The surface this nanobody covers on its target, a bacterial DUF503 domain-containing protein, runs from a helix, across an exposed strand, to a group of loops. All that is said here about binding comes from computed structures and computed outcomes, not from measurements. Numbering is sequential along each chain and follows no antibody scheme.

Target sequence: MKCCLGLLTVELHFGESRSLKDRRRIMNSVKERIRQRFNVSVAEADFGDVWQRGGLIISGAAVTPAAVEQCFRSLLSFLEEDPRILVISPQIRYYE

Starting nanobody: QVQLQESGGGLVQAGGSLRLSCATSTHTLSRFNMAWFRQAPGKEREFVAVLKAIGDSTDYANSVKNRFTISRDNAKNTVYLQMNSLKPEDTAVYYCAAQGRRVRLSPDGNSFNWGQGTQVTVSS

Co-folded model of the target and the binder:
């Protein structure tokens, strides 16, 4: 049986953050919108002391690496349309 | 690949102003997220400003908000960073960066095309 697990890590910059509360609200919104549109697992990476920066850890499974990449490409395109964030370091790894 | 060349760096006294320019090789500058990053000695490269392709929206690092302004001139294929009220803490190499709307996926996470950088030194 052919299968592939993909891991996508993304660093996000949040624009003019008025507070840590605003960043949390935007990040929660982004995570919820991803879960609603994509069949993936989403977790938040810890960036600690830097409140304009955040991170997402995303995993997805498919039958091939190409199918995983297509899913993650669509997910990144979705994130790139959000004016509240800038995608900085999208990094992909495959596990077969 | 978009090619980028920064200019306008130099030595300036605290409280002064500089305008950095980034000449680009693209005729379609409005289709890119255009950003400035900076790197001080011994520090990681850090975000300064972005002008996003979508909506022409701008965002700034908190440390430069209300002092720096990013802009572009599509006719000249050039991006600018106006730097006012400069502080010694602003001393760094400044990099122009371009990111296409289709962000690259790679094992190393590099999603920008980078210029060579221009030195800005702010003296007391």
């Amino acid at each position: 049986m052919k299968c592939c697990l993909g891991l996508l890590t993304v660093e996000l910059h949040f624009g003019e953050s008025r507070s840590l509360k605003d960043r949390r609200r935007i990040m929660n919104s982004v995570k919820e919108r991803i879960r609603q549109r994509f069949n993936v697992s989403v977790a938040e990476a810890d960036f600690g002391d830097v409140w304009q920066r955040g991170g997402l850890i995303i995993s997805g499974a498919a039958v091939t690496p190409a199918a995983v990449e297509q899913c993650f490409r669509s997910l990144l395109s979705f994130l790139e349309e959000d004016p509240r964030i800038l995608v900085i370091s999208p990094q992909i790894r495959y596990y077969e | 690949q978009v090619q980028l060349q920064e200019s306008g760096g130099g030595l300036v006294q605290a409280g002064g102003s500089l305008r950095l320019s980034c000449a680009t090789s693209t005729h379609t500058l409005s289709r890119f997220n255009m950003a400035w990053f900076r790197q001080a000695p011994g520090k990681e490269r850090e975000f300064v400003a972005v002008l996003k392709a979508i909506g022409d929206s701008t965002d700034y690092a908190n440390s430069v908000k209300n002092r720096f302004t990013i802009s572009r001139d599509n006719a000249k294929n050039t991006v600018y960073l106006q730097m006012n009220s400069l502080k010694p803490e602003d001393t760094a190499v400044y990099y122009c960066a371009a990111q296409g709307r289709r962000v690259r996926l790679s094992p190393d996470g590099n999603s920008f095309n980078w210029g060579q950088g221009t030195q800005v030194t702010v003296s007391s």

The binder's CDR3 lies against the target's helix around Leu76 and its strand around Ile92, while CDR2 and nearby framework residues cover the target's Gly15 and Leu86. Every edit is made in the binder, and each trial is compared with the incumbent, the best design so far.

Trial 1 changes serine 111 to tyrosine and phenylalanine 112 to leucine. These CDR3 residues rest on the target's Pro90 and Ile88, respectively. The pair is predicted to be harmful, and no reliable complex emerges. Tyrosine may crowd the proline, or leucine may cover the isoleucine less well.

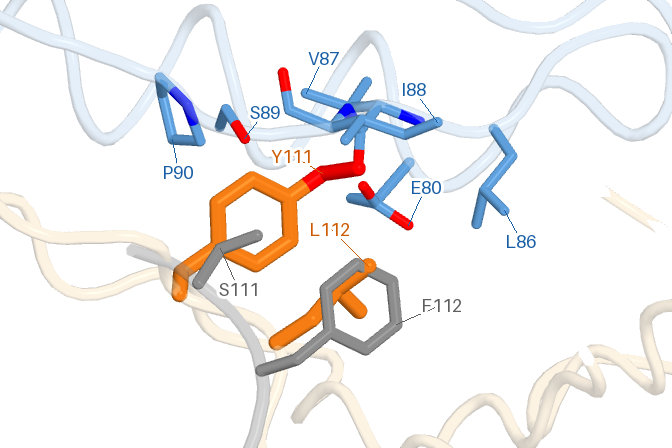
Serine 111 to tyrosine and phenylalanine 112 to leucine near target Ile88 and Pro90, with old side chains gray, new ones orange and target residues blue. Each close-up shows one of several predicted models, with close polar atoms joined by dashes; only those that persist from model to model count as bonds in the text.

Trial 2 combines asparagine 33 to glycine, isoleucine 54 to valine, valine 103 to threonine and proline 107 to arginine. Asn33 grazes target Leu86, and Ile54 lies on target Glu81. Val103 contacts the target's Glu80 and Pro90, its backbone hydrogen bonding to Arg73 and Glu80; Pro107's backbone bonds to target Gln91. The predicted effect is negative. With the placement uncertain, no single edit can be blamed.

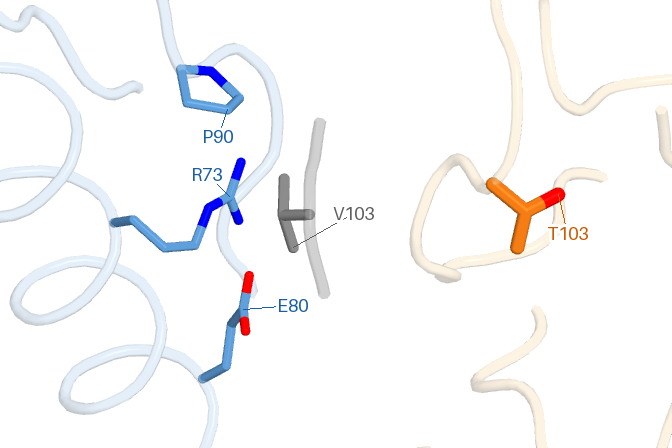
Valine 103 to threonine, overlaid on the incumbent's pose, with target Arg73, Glu80 and Pro90.

Trial 3 makes leucine 105 to tyrosine and glycine 109 to phenylalanine. Leu105 sits in a target pocket formed by Phe72, Arg73, Leu76, Pro90 and Ile92, and Gly109 skims target Ser89 to Gln91. The variant is less likely to bind, by the model, which cannot place it convincingly. Either ring could be too bulky for its site.

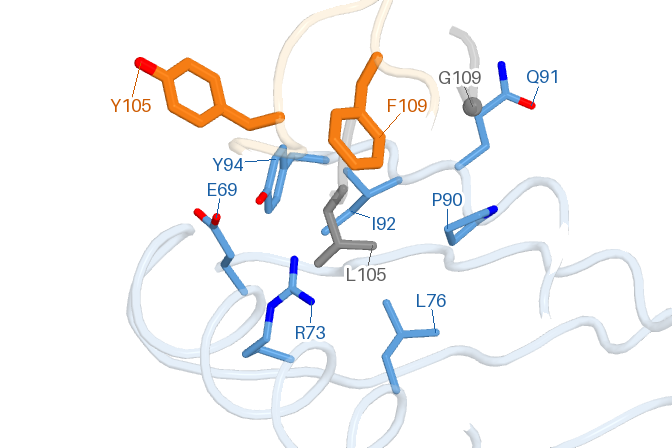
Leucine 105 to tyrosine and glycine 109 to phenylalanine, overlaid on the incumbent's pose, near target Leu76, Pro90 and Ile92.

Trial 4 pairs valine 50 to glutamine with arginine 104 to proline. Val50 leans on target Leu86, while Arg104 only brushes target Arg73 and Pro90. These edits are predicted to be harmful, leaving the binding mode unresolved. A polar amide is a poor partner for leucine, and proline may distort CDR3.

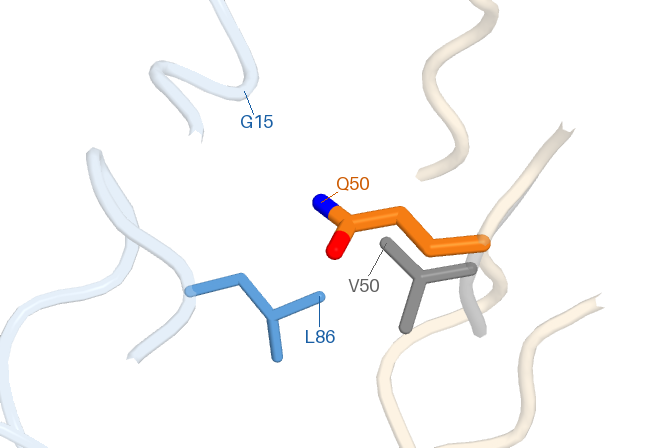
Valine 50 to glutamine beside target Gly15 and Leu86.

In trial 5, the edits are asparagine 33 to glutamate, at the edge of target Leu86, and valine 103 to threonine, against target Glu80 and Pro90. The predicted effect is negative, with no dependable docking. Glutamate might repel the target's Glu80, and threonine adds a hydroxyl where a nonpolar side chain may fit better.

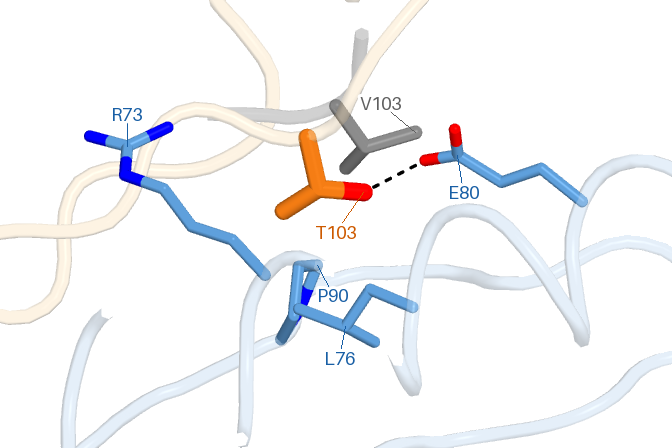
Valine 103 to threonine among target Arg73, Leu76, Glu80 and Pro90.

Trial 6 takes isoleucine 54 to valine, next to target Glu81, and leucine 105 to methionine, in the pocket between the target's helix and strand. The pair is predicted to be helpful, and both edits pass into a new incumbent. Val54 has no stable partner. Met105 gives up target Pro90 but keeps the other pocket contacts and reaches Leu8, while binder Ser106 gains a backbone hydrogen bond with Pro90. Methionine's longer, flexible chain is the likelier cause, though it is not tested alone.

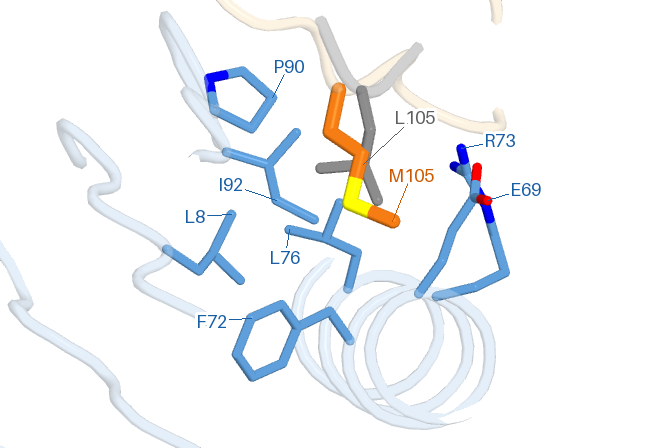
Leucine 105 to methionine among target Leu8, Phe72, Arg73, Leu76 and Ile92.

Trial 7 changes proline 107 to serine and aspartate 108 to serine. The proline's backbone bonds to target Gln91, which the aspartate hardly reaches. By the model, this variant is much less likely to bind, and its position is unclear. Serine could make the same backbone bond, so the loss may lie in the rigidity proline gives the loop.

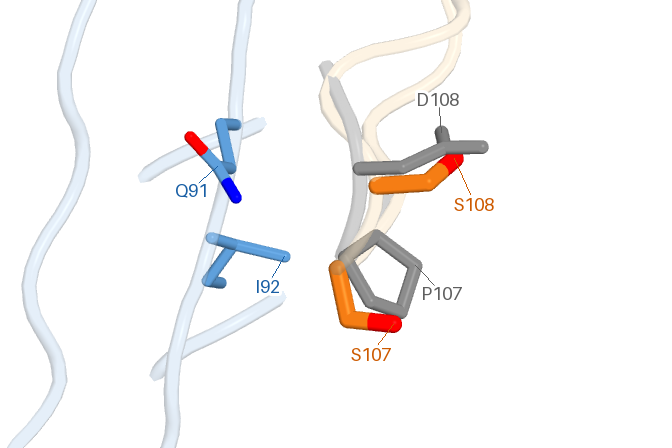
Proline 107 to serine and aspartate 108 to serine beside target Gln91 and Ile92.

Trial 8 joins aspartate 59 to asparagine, over target Gly15, with glycine 109 to leucine, in light contact with target Ser89 to Gln91. The predicted effect is strongly negative, and no credible complex forms. Asparagine keeps aspartate's size, so suspicion falls more on the leucine, added where the loop may need glycine's smallness.

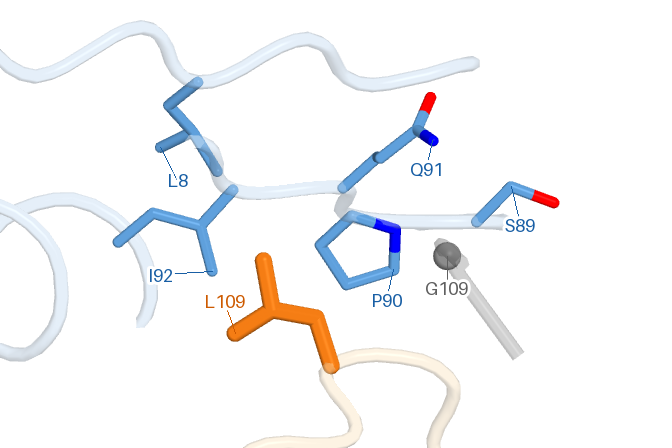
Glycine 109 to leucine, overlaid on the incumbent's pose, near target Ser89, Pro90 and Gln91.

Trial 9 makes aspartate 59 to histidine and valine 103 to isoleucine. Asp59 rests on target Gly15; Val103 meets target Glu80, Val87 and Pro90, with backbone bonds to Arg73 and Glu80. The design is far more likely to bind, by the model, and becomes the incumbent with both edits. His59 lies against the target's Gly15 and Ile85 and hydrogen bonds to the backbone of Gly15 and Pro83. Ile103 keeps only the packing on target Glu80 and Val87. Binder Asn33 gains a hydrogen bond to Glu80, and binder Lys52 to the backbone of Glu80 and Asp82. A ring at 59 probably fills space that aspartate leaves open, although the edits share the credit.

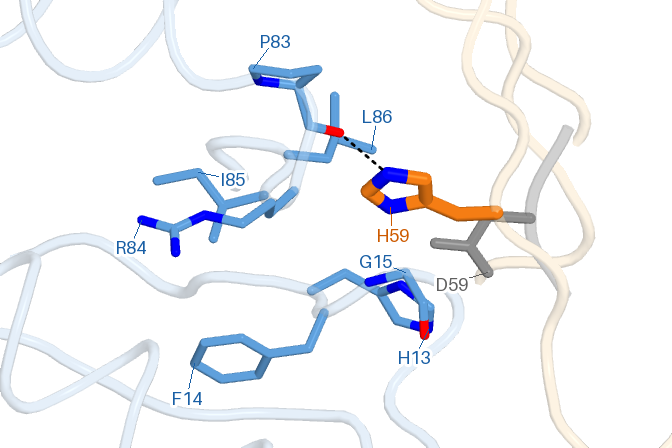
Aspartate 59 to histidine near target Gly15, Pro83 and Ile85.

Trial 10 combines valine 54 to isoleucine, glutamine 99 to arginine, isoleucine 103 to valine and methionine 105 to leucine. In the incumbent, Val54 touches target Glu81 and Pro83, Gln99 bonds to target Val87's backbone, and Ile103 covers target Glu80 and Val87. Met105 spans the pocket, now including target Glu69 and Pro90. The set is predicted to be very harmful. Arg99 gains a salt bridge to target Glu80, but binder Arg101 loses its own. Leu105 retains only target Leu76 and Ile92, and Ile54 scarcely meets Glu81. The exchanged salt bridge apparently cannot offset the thinner packing.

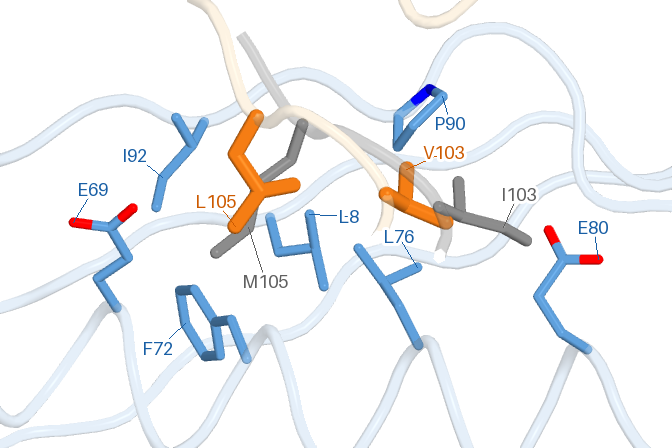
Methionine 105 to leucine and isoleucine 103 to valine, with target Leu8, Leu76, Glu80 and Ile92.

Trial 11 tries valine 50 to phenylalanine, on target Leu86, and methionine 105 to phenylalanine, in the pocket. The predicted effect is sharply negative. Phe50 adds target Ile85 and Phe105 keeps most pocket contacts, yet binder Phe47 loses Leu86 and binder Ser106 loses its backbone bonds to target Pro90 and Ile92. The rigid rings may be pushing their neighbours off the surface.

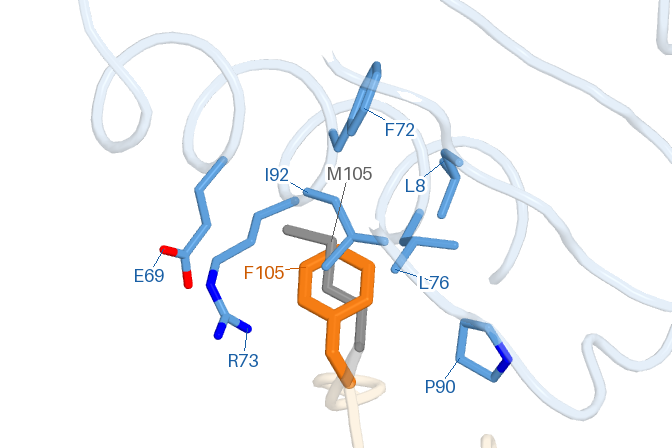
Methionine 105 to phenylalanine among target Leu8, Phe72, Leu76, Pro90 and Ile92.

Trial 12 brings together arginine 101 to lysine, proline 107 to glycine, aspartate 108 to tyrosine and phenylalanine 112 to tryptophan. Arg101 forms salt bridges with target Glu80 and Glu81. Pro107 bonds to target Gln91, while Asp108 and Phe112 graze target Gln91 and Val87, respectively. Binding is far less likely, by the model, with no settled arrangement. Lysine preserves the charge, so arginine's shape or the other loop changes may be responsible.

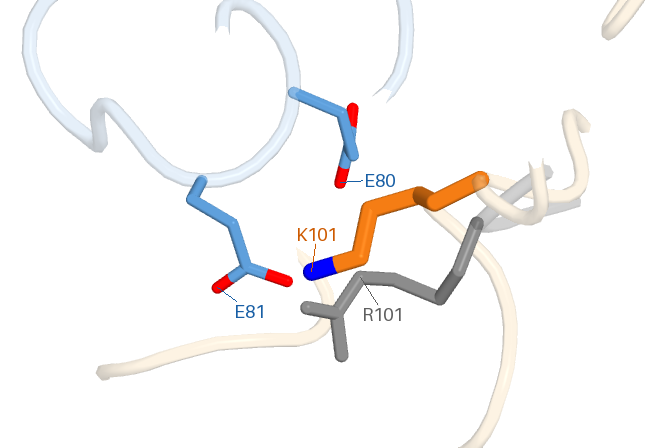
Arginine 101 to lysine, overlaid on the incumbent's pose, beside target Glu80 and Glu81.

Trial 13 changes serine 106 to tyrosine and glycine 109 to leucine. Ser106 pairs backbone to backbone with target Pro90 and Ile92, and Gly109 skirts the same stretch. The pair is predicted to be very harmful, and the docking is unreliable. Large side chains may keep the backbones from approaching closely.

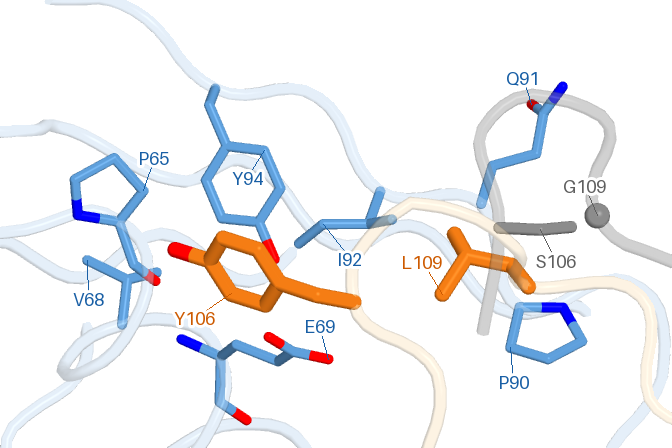
Serine 106 to tyrosine and glycine 109 to leucine, overlaid on the incumbent's pose, near target Glu69, Pro90 and Ile92.

Trial 14 makes serine 57 to arginine, isoleucine 103 to methionine, arginine 104 to isoleucine and serine 111 to glutamate. Ser57 bonds to target Pro83's backbone, and Ile103 meets target Glu80 and Val87. Ser111 rests on target Pro90, which Arg104 just reaches. The predicted effect is heavily negative. Without a trustworthy structure, the cause stays open.

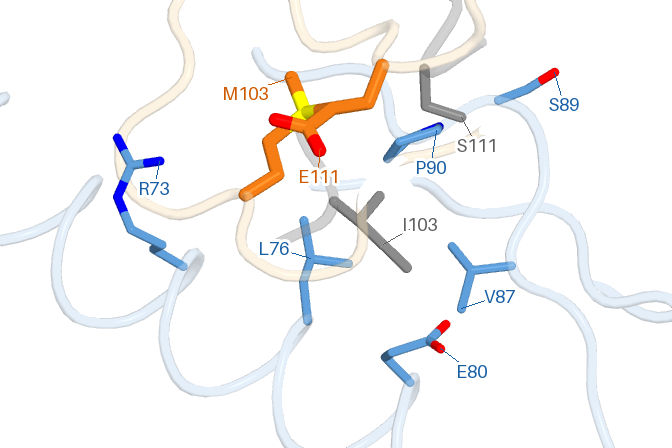
Isoleucine 103 to methionine and serine 111 to glutamate, overlaid on the incumbent's pose, near target Glu80, Val87 and Pro90.

Trial 15 pairs arginine 101 to tryptophan, at the salt bridges to target Glu80 and Glu81, with serine 106 to phenylalanine, at the backbone pairing with target Pro90 and Ile92. The model finds the variant much less likely to bind and gives it no firm position. Lost charge and crowding at the strand are both plausible reasons.

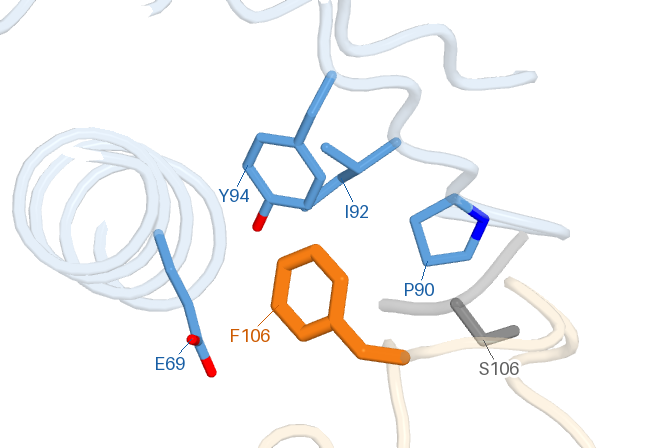
Serine 106 to phenylalanine near target Glu69, Pro90, Ile92 and Tyr94.

Trial 16 combines phenylalanine 32 to tyrosine, serine 57 to threonine, histidine 59 to tryptophan and arginine 104 to lysine. Phe32 has no lasting contact, and Arg104 brushes target Pro90. Ser57 and His59 bond to target Pro83's backbone, and His59 also engages target Gly15 and Ile85. The set is predicted to be helpful, and the whole of it enters the incumbent. Trp59 spreads over the target's His13, Phe14, Gly15, Ile85 and Leu86, hydrogen bonding to His13 and the Phe14 backbone. Binder Ile103 adds target Leu76. The bonds to Pro83 go, as does binder Lys52's bond to target Asp82, and Tyr32 and Lys104 add no contacts. The broad indole ring is the probable, though not isolated, source of the gain.

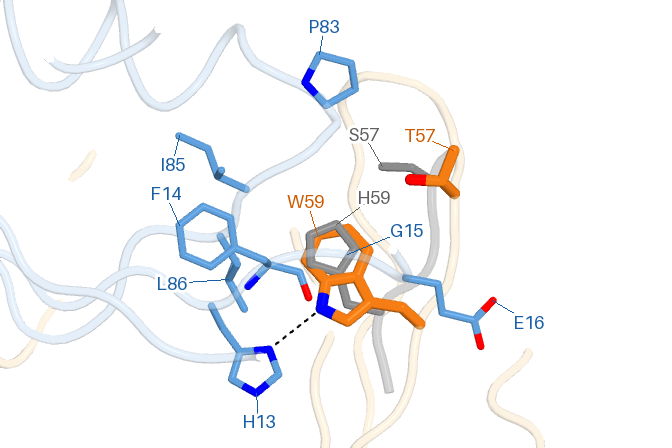
Histidine 59 to tryptophan and serine 57 to threonine, with target His13, Phe14, Gly15, Pro83, Ile85 and Leu86.

Trial 17 takes glutamine 99 to phenylalanine and proline 107 to leucine. Gln99 hydrogen bonds to target Val87's backbone, and Pro107's backbone to target Gln91. The predicted effect is strongly negative, and the complex is poorly defined. Phenylalanine's side chain cannot replace glutamine's bond, and losing proline may loosen the loop.

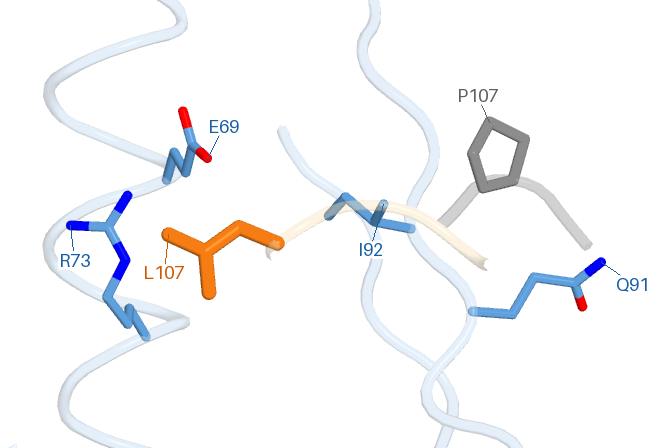
Proline 107 to leucine, overlaid on the incumbent's pose, near target Gln91 and Ile92.

Trial 18 makes arginine 31 to lysine, tryptophan 59 to aspartate, lysine 104 to arginine and methionine 105 to leucine. Arg31 has no regular partner and Lys104 grazes target Pro90, whereas Trp59 covers the patch around target His13 and Met105 fills the pocket. These edits are predicted to be very harmful. Asp59 touches only target Gly15. Leu105 loses target Leu8, Glu69 and Phe72, and binder Ser106 loses its bond to target Pro90. Since little changes at 31 and 104, the shrunken contacts at 59 and 105 probably explain the drop.

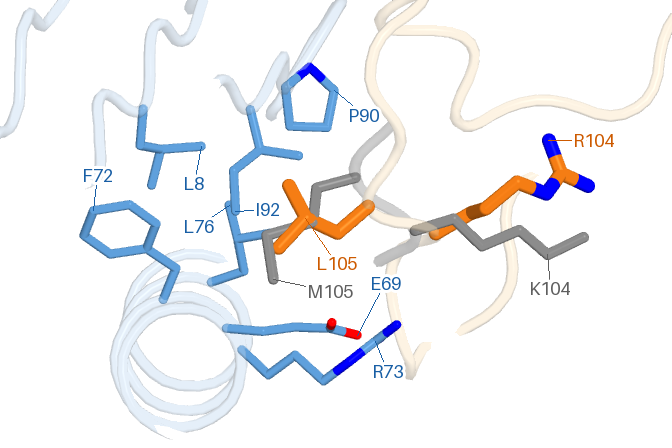
Methionine 105 to leucine and lysine 104 to arginine, with target Leu8, Glu69, Phe72 and Pro90.

Trial 19 changes valine 50 to alanine, against target Leu86, and methionine 105 to serine, in the pocket. By the model, the result is far less likely to bind, and no clear binding mode appears. Both smaller side chains probably leave nonpolar target surface uncovered.

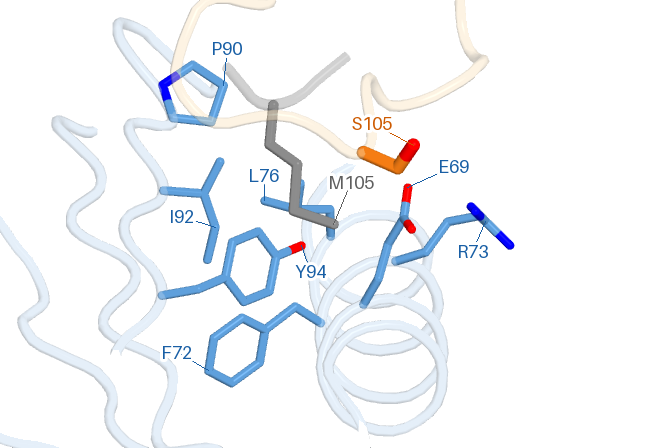
Methionine 105 to serine, overlaid on the incumbent's pose, among target Phe72, Leu76, Pro90 and Ile92.

The best design overall comes from trial 16. It differs from the start by Tyr32, Val54, Thr57, Trp59, Ile103, Lys104 and Met105, has a confidently modelled interface, and is far more likely to bind, by the model.

Final nanobody: QVQLQESGGGLVQAGGSLRLSCATSTHTLSRYNMAWFRQAPGKEREFVAVLKAVGDTTWYANSVKNRFTISRDNAKNTVYLQMNSLKPEDTAVYYCAAQGRRIKMSPDGNSFNWGQGTQVTVSS

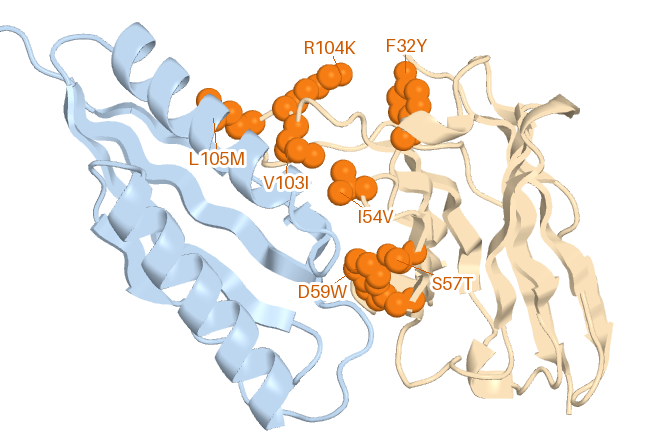
The whole final complex, with the target pale blue, the binder pale orange and side chains that differ from the start as orange spheres.

The predictions favor a binder with two well-filled anchors. Position 105 suits a long, flexible, nonpolar side chain, methionine, reaching target Leu8 between Phe72, Leu76 and Ile92. Position 59 suits a ring that can hydrogen bond, with tryptophan covering the target from His13 across to Leu86. In support, the favored binder keeps valine at 50 on target Leu86, isoleucine at 103 on target Leu76 and Pro90, and Gln99 bonded to target Val87's backbone. Its Asn33, Lys52 and Arg101 meet the target's acidic Glu80 and Glu81.

Along the target's strand from Pro90 to Ile92, the predictions favor leaving the binder's Ser106, Pro107, Gly109 and Ser111 alone. They disfavor bulk at 106 and 109, aromatic or very small residues at 50 and 105, and threonine at 103. Every trial combines edits, so each of these preferences is an inference about predicted binding.